# Reshaping a nanobody against an M67 family metallopeptidase

The target is an M67 family metallopeptidase from a Chloroflexota bacterium, possibly a single domain of it: MSAPRGLLLAREHVRQMIDHVARAYPLEACGLVAGQDGRSTRVYPIPNVAARPDRYRMDPQAQWQAFRDLEAQGWDLVAIYHSHPGGKPYPSPRDLAEATYPVVYLIWAPVGNTWVVRGYMLHQGRPQPVPVRWQ

The starting binder is a nanobody, numbered sequentially along its chain: QVQLVESGGGLVQPGGSLRLSCAASGFTFSFAFMNWYRQVPGQGLEWVTSISLRGSKNYADSVKGRFTVSRDNPKSTVSLQMNSLKPEDTGVYYCMAPDILDADDRHWGQGTQVTVSS

Predicted complex (target, then binder):
């Protein structure tokens, strides 16, 4: 058995995600992270068409455009992120029930006046923590 | 309309091999993660393997080293080579693709039966 590999995020990509989740507060934000060789290559902030503080649904056109772009660049999808504005950086029962991609789910939550993130694999019905680092 | 059609199941003795295929249509196959799941008798639906857009592969521990997933984007197919089959691999095998436009929606095939029995 091998443990899930970690995800390395460029600091600019961390900043982009924080800017996005902070601007959306108190609503959930969501988006996609492209990558190559275990490293992030591009962040795609995606409008949350649910417009709610307790769930997300990615805008279908923006999601399609992101997949088209990352495919054209030769990248894979390596993470999906969303925020829990009133909760913890841990997957909710809804996140577990709805996770369909075998990629890292990055969950952002506010702690004090900052944002923290944790990564998980969710596609097997249990949260499996994944190390997340940035440079 | 999205369609996924599995084939290649059958009856095989323990230690044998089978190759499953899933033919996909109605969506841009090269954008999709493709997945294999199985329904084992007396158990719930179990994730078996996934293959990313660029061919990155992941396997459940129970099949690692014995099963190999592959995709052929020009033919819009994903395949599962199953070697060293065991009775506990018996079940109905489904391919699945998440909807590219709605990540909450999943497209499933009808399934193909694999039976490993003496």
């Amino acid at each position: 058995m091998s443990a899930p590999r970690g995800l390395l995020l460029a600091r600019e990509h961390v900043r982009q995600m924080i800017d996005h989740v902070a601007r959306a507060y108190p609503l959930e934000a969501c988006g996609l992270v492209a990558g190559q060789d275990g490293r992030s290559t591009r962040v795609y902030p995606i409008p949350n068409v649910a417009a709610r503080p307790d769930r997300y649904r990615m805008d279908p056109q923006a999601q399609w455009q992101a997949f088209r772009d990352l495919e054209a660049q030769g990248w894979d999808l390596v993470a999906i992120y969303h925020s829990h504005p009133g909760g913890k950086p841990y997957p909710s029962p809804r996140d577990l029930a709805e996770a369909t991609y075998p990629v890292v789910y990055l969950i952002w939550a506010p702690v004090g006046n900052t944002w923290v993130v944790r990564g998980y694999m969710l596609h097997q019905g249990r949260p499996q923590p994944v190390p997340v680092r940035w440079q | 309309q999205v369609q996924l059609v599995e084939s290649g199941g059958g009856l095989v003795q323990p230690g044998g091999s089978l190759r499953l295929s899933c033919a996909a249509s109605g969506f841009t196959f090269s954008f999709a993660f493709m997945n294999w799941y199985r329904q084992v008798p007396g158990q719930g639906l179990e994730w078996v393997t996934s293959i990313s857009l660029r061919g990155s592969k992941n396997y459940a521990d129970s099949v690692k080293g014995r099963f190999t997933v592959s995709r052929d984007n020009p033919k819009s197919t994903v395949s599962l080579q199953m070697n060293s089959l065991k009775p506990e691999d018996t079940g109905v095998y489904y391919c699945m693709a998440p909807d590219i436009l709605d990540a909450d929606d999943r497209h499933w095939g009808q399934g193909t039966q694999v039976t490993v029995s003496s």

Binding was never measured, and every structure and effect described here is a computer prediction.

## The binder's CDR loops

Round 1 tries Phe31Tyr in the binder's CDR1. The starting design has no reliable pose on the target, so Phe31 has no contacts to assign. Carrying Phe31Tyr, the binder probably binds about as well as before. The pose stays uncertain, which leaves the added hydroxyl hard to interpret, and the starting design remains the baseline.

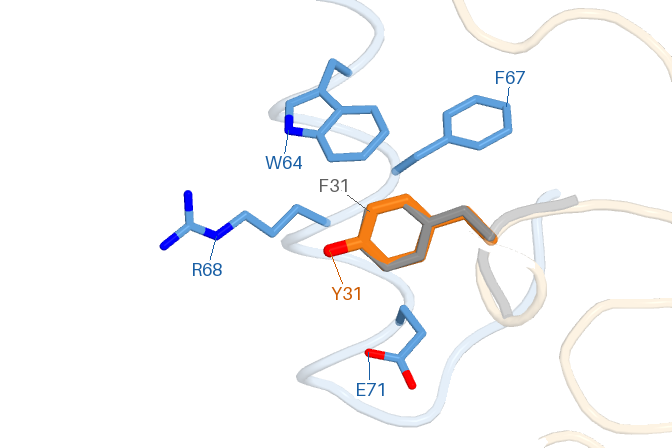
Phe31Tyr with target Trp64, Phe67, Arg68 and Glu71, showing the old side chain in gray, the new one in orange and target residues in blue. Only one of the repeated predictions is pictured each time, with dashes for its possible hydrogen bonds; the text follows the consensus of the predictions, so the two can differ.

Round 2 tries Ser52Pro in CDR2, again without known contacts. If we introduce it, we can expect looser binding. There is still no reliable pose, but proline removes a hydroxyl and constrains the backbone, and either could hurt. Ser52 stays.

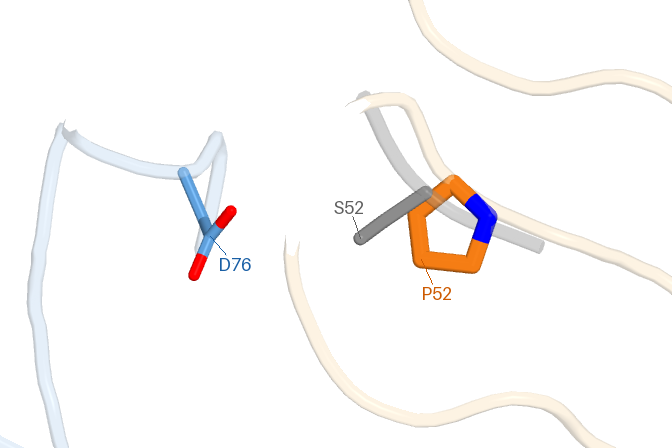
Ser52Pro beside target Asp76.

Round 3 tries Asp104Gly in CDR3, where the aspartate's partners are likewise unknown. Within the binder, this change increases predicted affinity for the target. A credible pose emerges, with Gly104 just brushing target Glu98 and Thr100. Removing a negative charge near Glu98 may relieve repulsion, or glycine may let the loop bend into place. This design becomes the baseline.

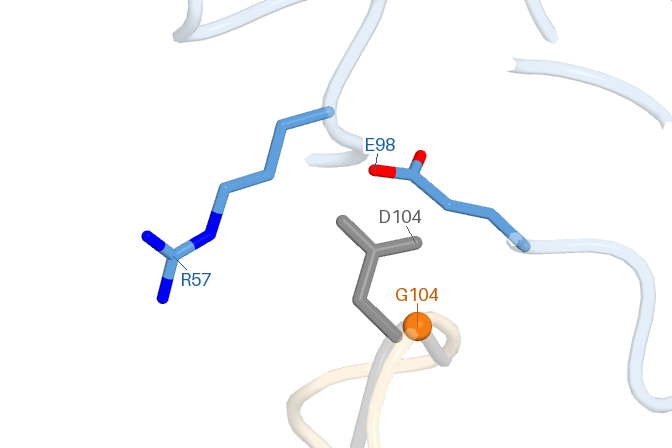
Asp104Gly with target Arg57 and Glu98.

Round 4 tries Leu53Tyr + Arg106Gln. In CDR2, Leu53 rests against target Phe67, and its backbone hydrogen-bonds to target Asp76. In CDR3, Arg106 lies against target Thr100 and hydrogen-bonds to the backbone of target Ala97 and Ala99. Computed for this pair: much weaker binding. The pose becomes unreliable. Tyrosine may be too bulky, or glutamine too short to replace arginine, but the effects cannot be separated. Neither is kept.

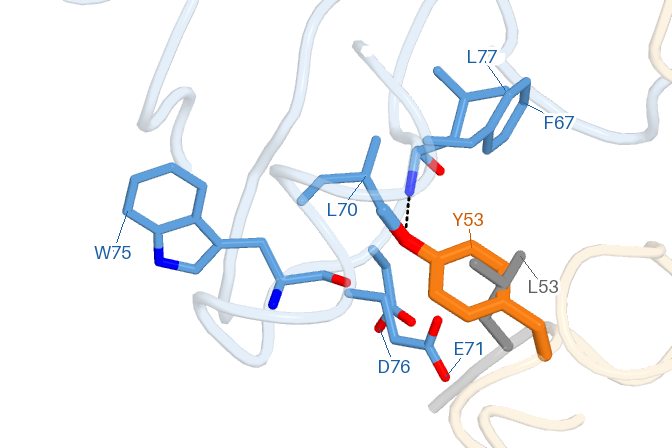
Leu53Tyr with target Phe67, Leu70, Glu71, Trp75, Asp76 and Leu77.

Round 5 tries Ala103Leu in CDR3, where alanine contributes only a backbone hydrogen bond to target Thr100. The short version: likely better binding. Leucine keeps that bond and reaches target Met58, Gln63, Phe67, Ile80 and Tyr101, apparently filling a largely hydrophobic pocket that alanine leaves empty. Binder Ile100 gains a backbone hydrogen bond to target Gln63, while binder Leu53 leaves Phe67. Ala103Leu joins the baseline.

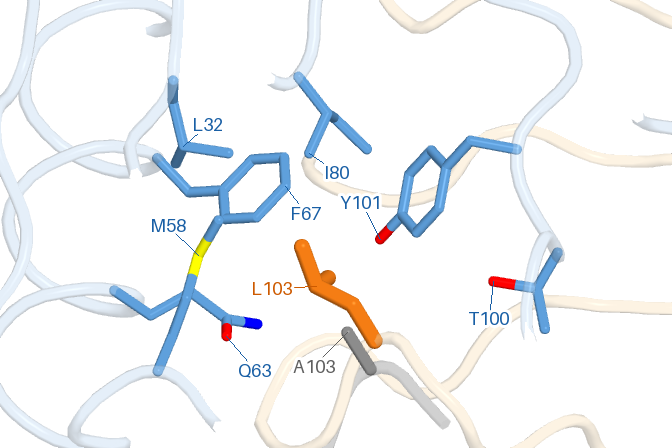
Ala103Leu among target Leu32, Met58, Gln63, Phe67, Ile80, Thr100 and Tyr101.

## The target surfaces around Trp64 and Tyr101

Round 6 tries Phe31Arg. Binder Phe31 now lies along a target helix, against Trp64, Phe67, Arg68 and Glu71. With arginine here, the binder is probably far weaker than the baseline. No dependable pose survives. Although Glu71 could offer a salt bridge, the likely problem is a positive charge placed near Arg68 and over aromatic surface. Phe31 stays.

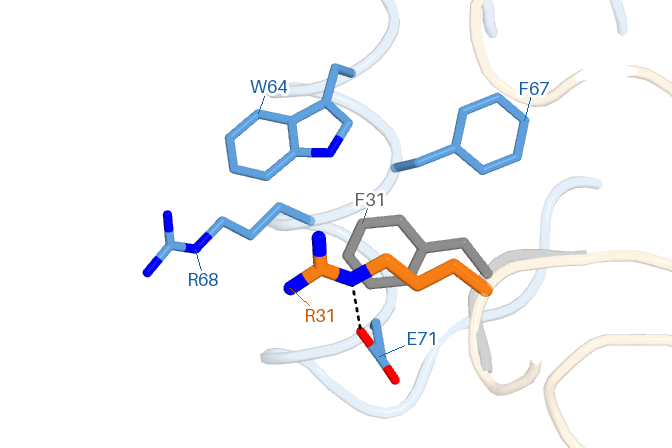
Phe31Arg with target Trp64, Phe67, Arg68 and Glu71.

Round 7 tries Thr28Ser + Phe33Val, both in CDR1. Thr28 only grazes target Trp64, whereas Phe33 nestles against target Leu77, Tyr101, Pro102 and Val103. If we introduce both, the model shows much looser binding. The pose is again lost. Valine seems too small to cover that hydrophobic patch, though Thr28Ser may share the blame, and the pair is dropped.

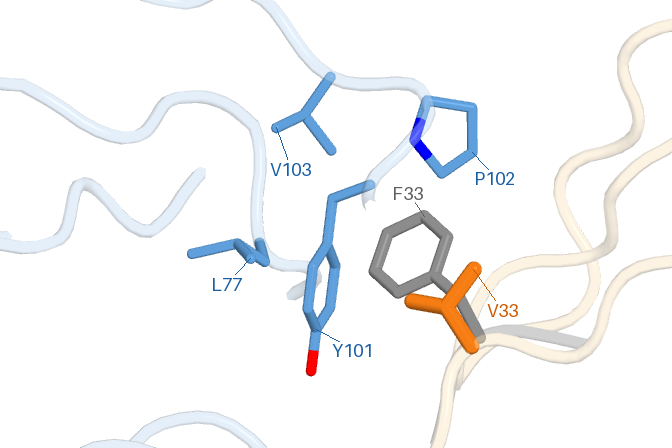
Phe33Val with target Leu77, Tyr101, Pro102 and Val103.

Round 8 tries Pro98Lys in CDR3, replacing a proline that sits against target Thr100 and Tyr101. This change sharply decreases the binder's predicted affinity. The model no longer settles on a pose. Proline plausibly both shapes the loop and fits compactly against the tyrosine, jobs poorly suited to a long, charged lysine. Pro98 stays.

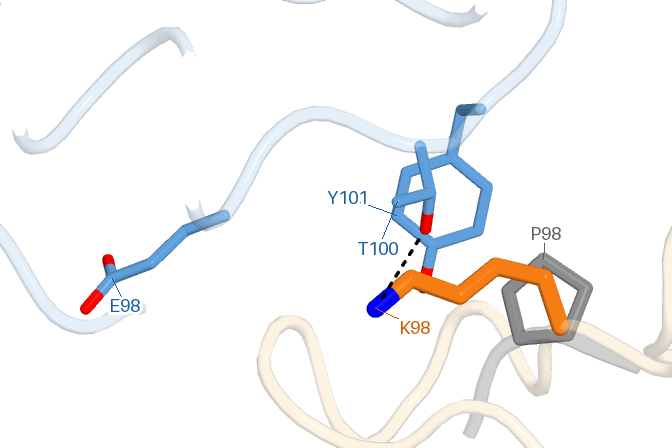
Pro98Lys with target Glu98, Thr100 and Tyr101.

Round 9 tries Thr28Asn, at the binder position that lightly touches target Trp64. Computed for Thr28Asn: weaker binding to the target. Asparagine finds no consistent partner, and binder Leu103 loses its contact with target Phe67. Threonine may help set the shape of CDR1, since its own marginal contact hardly explains the result. The baseline is unchanged.

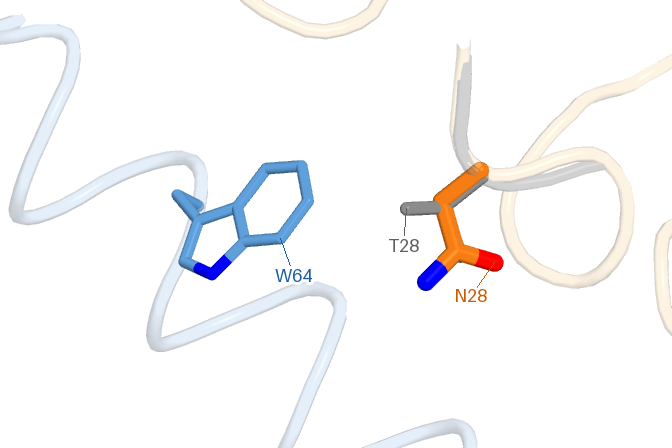
Thr28Asn near target Trp64.

Round 10 tries Phe33His + Ile100Gln. Binder Phe33 covers target Leu77, Tyr101, Pro102 and Val103. Binder Ile100 leans on target Trp64 and hydrogen-bonds through its backbone to target Gln63. In short, binding is likely to change little. His33 retains only Tyr101 and Pro102, and Gln100 keeps the backbone bond but loses Trp64. Binder Leu53 trades its backbone bond to target Asp76 for packing against target Leu70, Glu71 and Asp76. That shift may offset the losses, and histidine's flat ring may partly stand in for phenylalanine. The pair is not adopted.

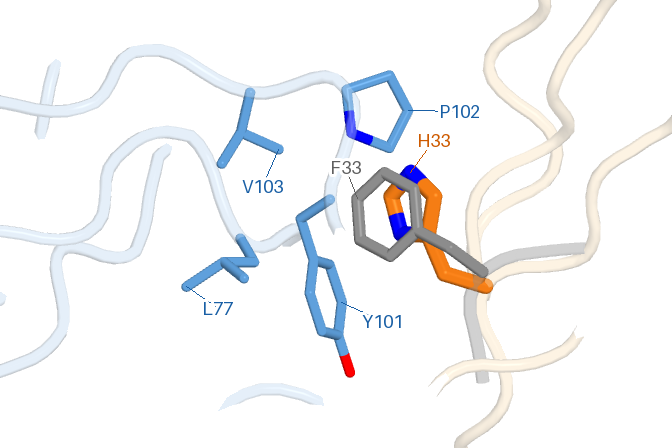
Phe33His with target Leu77, Tyr101, Pro102 and Val103.

## CDR2 and target Asp76

Round 11 tries Ser52Asn + Tyr59Phe in CDR2. Ser52 hydrogen-bonds to target Asp76, and Tyr59 skims target Ser2. Carrying both, the binder probably binds much more weakly than the baseline. Asn52 still bonds to Asp76, but Phe59 has no lasting contact. Binder Leu53 and Arg54 lose their backbone bonds to Asp76, and Leu53 picks up target Glu71. The larger asparagine may displace the loop, although the missing tyrosine hydroxyl could also matter. Both are discarded.

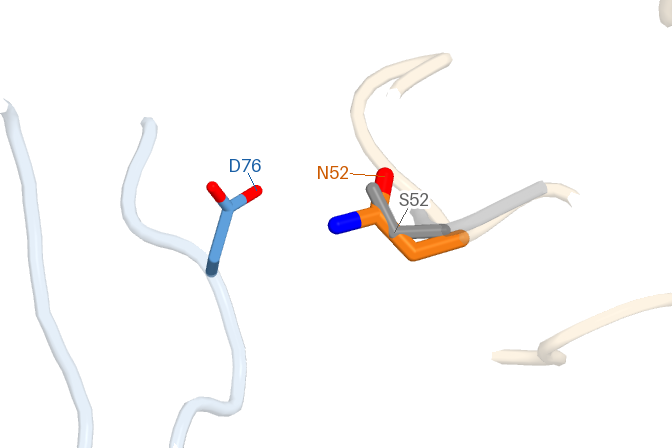
Ser52Asn beside target Asp76.

Round 12 tries Ser56Arg + Arg106Lys. In CDR2, Ser56 is barely in contact with target Asp76. Binder Arg106 lies against target Thr100 and hydrogen-bonds to the backbone of target Ala97. If we introduce this pair, predicted binding holds roughly steady. Arg56 forms a salt bridge with Asp76 and a hydrogen bond to the backbone of target Leu77, while Lys106 keeps only Thr100. Binder Leu53 and Arg54 lose their backbone bonds to Asp76, as Leu53 settles against target Leu70, Glu71 and Asp76. Gains and losses may cancel, and the baseline stands.

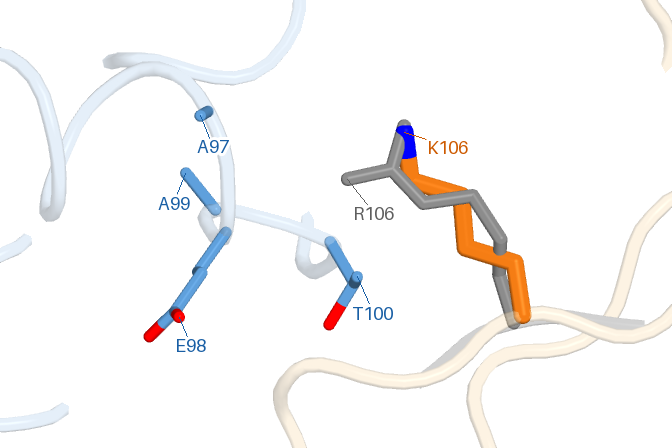
Arg106Lys with target Ala97, Glu98, Ala99 and Thr100.

## CDR3 and the target helix around Gln63

Round 13 tries Asp105Lys, reversing the charge of a binder residue that only brushes target Thr100. The change greatly increases the binder's modelled affinity. Lys105 touches Thr100 just as lightly, so direct contact does not explain it. Elsewhere, binder Leu101 gains a backbone hydrogen bond to target Arg57, and binder Leu53 gains packing against target Leu70 and Asp76. The new charge may improve longer-range electrostatics or the shape of CDR3. Asp105Lys enters the baseline.

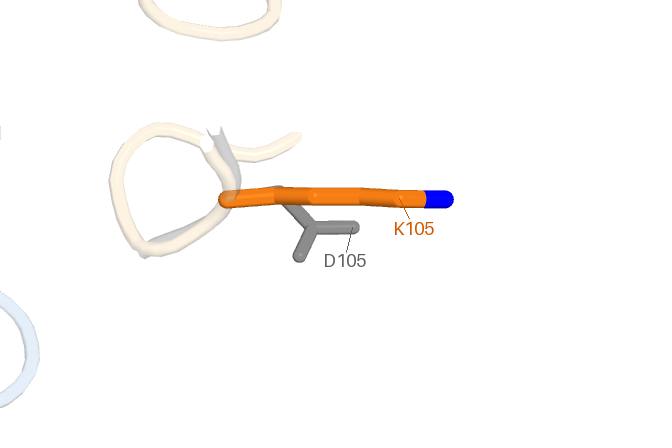
Asp105Lys, with no target residue close enough to be drawn.

Round 14 tries Asp99Asn, neutralizing another CDR3 aspartate, which makes glancing contact with target Gln63 and Tyr101. Computed for Asp99Asn: weaker binding. Asn99 makes the same light contacts, but binder Leu101 loses target Pro60, and binder Leu53 loses target Leu70 and Asp76. Framework Trp47 of the binder newly meets target Met1. Asp99 may support the loop's conformation, so removing negative charge is no general recipe. It is retained.

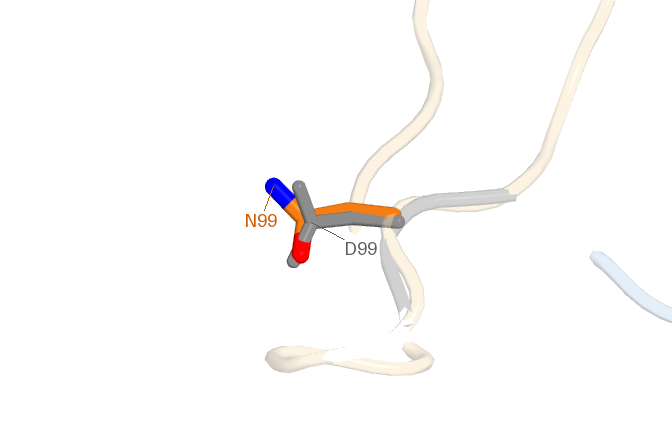
Asp99Asn, which has no target residue near enough to show.

Round 15 tries Phe31Leu + Leu103Ile. Binder Phe31 rests on target Trp64, Phe67, Arg68 and Glu71. Binder Leu103 currently contacts target Met58, Gln63, Phe67 and Tyr101, with a backbone hydrogen bond to target Thr100. The short version for this pair: likely better binding. Leu31 keeps its partners except Phe67. Ile103 keeps all of leucine's, regains target Ile80 and adds a backbone hydrogen bond to Gln63. Isoleucine's branching may fit the pocket better, but neither substitution is tested alone. Both pass into the baseline.

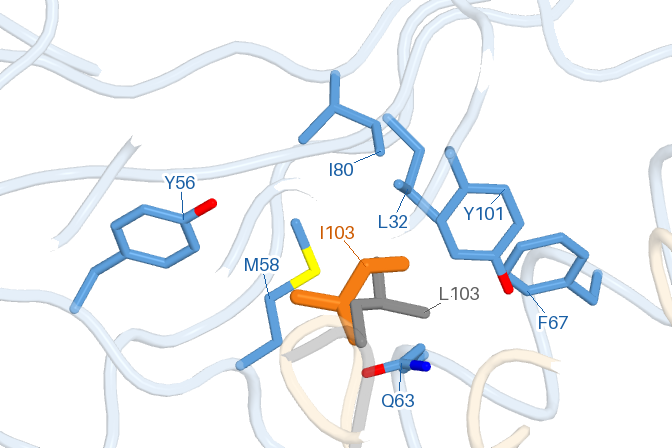
Leu103Ile among target Leu32, Tyr56, Met58, Gln63, Phe67, Ile80 and Tyr101.

## The target surface between Asp76 and Pro102

Round 16 tries Phe33Leu + Ser50Thr. Binder Phe33 spans target Leu77, Tyr101, Pro102 and Val103, and Ser50 in CDR2 also touches Pro102. With these substitutions, the binder is probably much weaker than the baseline. Leu33 reaches only Tyr101 and Pro102, while Thr50 stays on Pro102. Binder Leu53 and Arg54 regain backbone bonds to target Asp76, but Leu53 stops packing against target Leu70 and Asp76, and binder Leu101 loses its bond to target Arg57. His33 was tolerated with the same partners as Leu33, so a flat ring may matter, or threonine's extra methyl may crowd the site. Neither is kept.

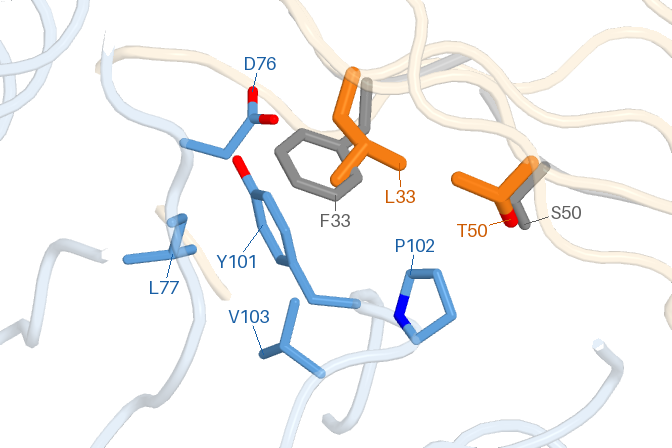
Phe33Leu + Ser50Thr with target Asp76, Leu77, Tyr101, Pro102 and Val103.

Round 17 tries Arg54Gln in CDR2, where arginine lies across target Gly74, Trp75 and Asp76. If we introduce it, we can expect essentially steady binding. Glutamine preserves that packing and adds hydrogen bonds to the backbone of target Glu71 and Trp75, while binder Lys64 gains one to target Ser2. A positive charge seems unnecessary here, though the new bonds may simply compensate for its loss. Arg54 remains in the baseline.

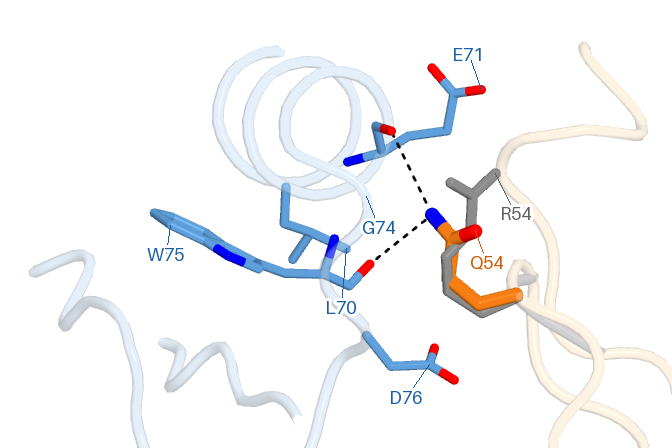
Arg54Gln with target Leu70, Glu71, Gly74, Trp75 and Asp76.

Round 18 tries Ser52Gly, removing the binder side chain that hydrogen-bonds to target Asp76. This change substantially decreases computed affinity. Gly52 scarcely touches Asp76, which instead bonds to binder Ser56 and the backbone of binder Leu53 and Arg54. Leu53 loses its packing against target Leu70 and Asp76. Given the proline and asparagine results, serine's small size and hydroxyl together appear to position CDR2. Ser52 is kept.

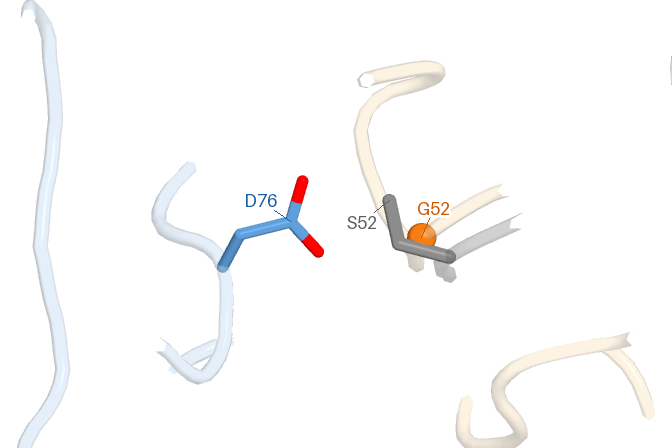
Ser52Gly beside target Asp76.

## The interface as a whole

The best design is the baseline from round 15, carrying Phe31Leu + Ala103Ile + Asp104Gly + Asp105Lys. It has a confident modelled interface and is predicted to bind far better than the starting nanobody.

Its sequence is: QVQLVESGGGLVQPGGSLRLSCAASGFTFSLAFMNWYRQVPGQGLEWVTSISLRGSKNYADSVKGRFTVSRDNPKSTVSLQMNSLKPEDTGVYYCMAPDILDIGKRHWGQGTQVTVSS

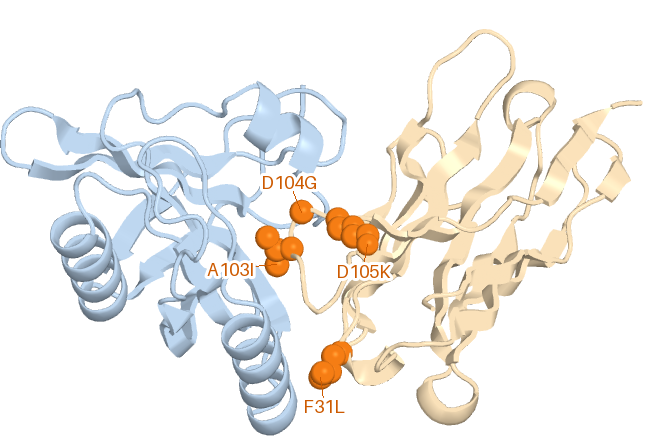
The final complex, with the target in pale blue, the binder in pale orange and side chains that differ from the start as orange spheres.

The predictions favor a CDR3 that puts a branched hydrophobic side chain, Ile103 or Leu103, into the target pocket formed by Met58, Gln63, Phe67, Ile80 and Tyr101. They favor Gly104 and Lys105 over aspartates, while preferring to keep Pro98 and Asp99. Around this core, binder Ile100 and Leu101 cover target Trp64, binder Asp102 forms a salt bridge with target Arg57, and binder Arg106 bonds to the backbone of target Ala97 and Ala99.

In CDR1, they favor threonine at 28, a hydrophobic residue at 31 against the target's Trp64 helix, and probably a flat ring at 33 against target Tyr101 and Pro102. In CDR2, they favor Ser52 bonded to target Asp76, with Leu53 packed alongside, and accept either arginine or glutamine at 54. The binder's framework adds Trp47 against target His123 and Gln124.

The predictions disfavor arginine at binder position 31, lysine at 98, asparagine at 28 or 99, and glycine or proline at 52. Tyrosine at 53, asparagine at 52 and aliphatic residues at 33 are also suspect, although each was tried only alongside another substitution.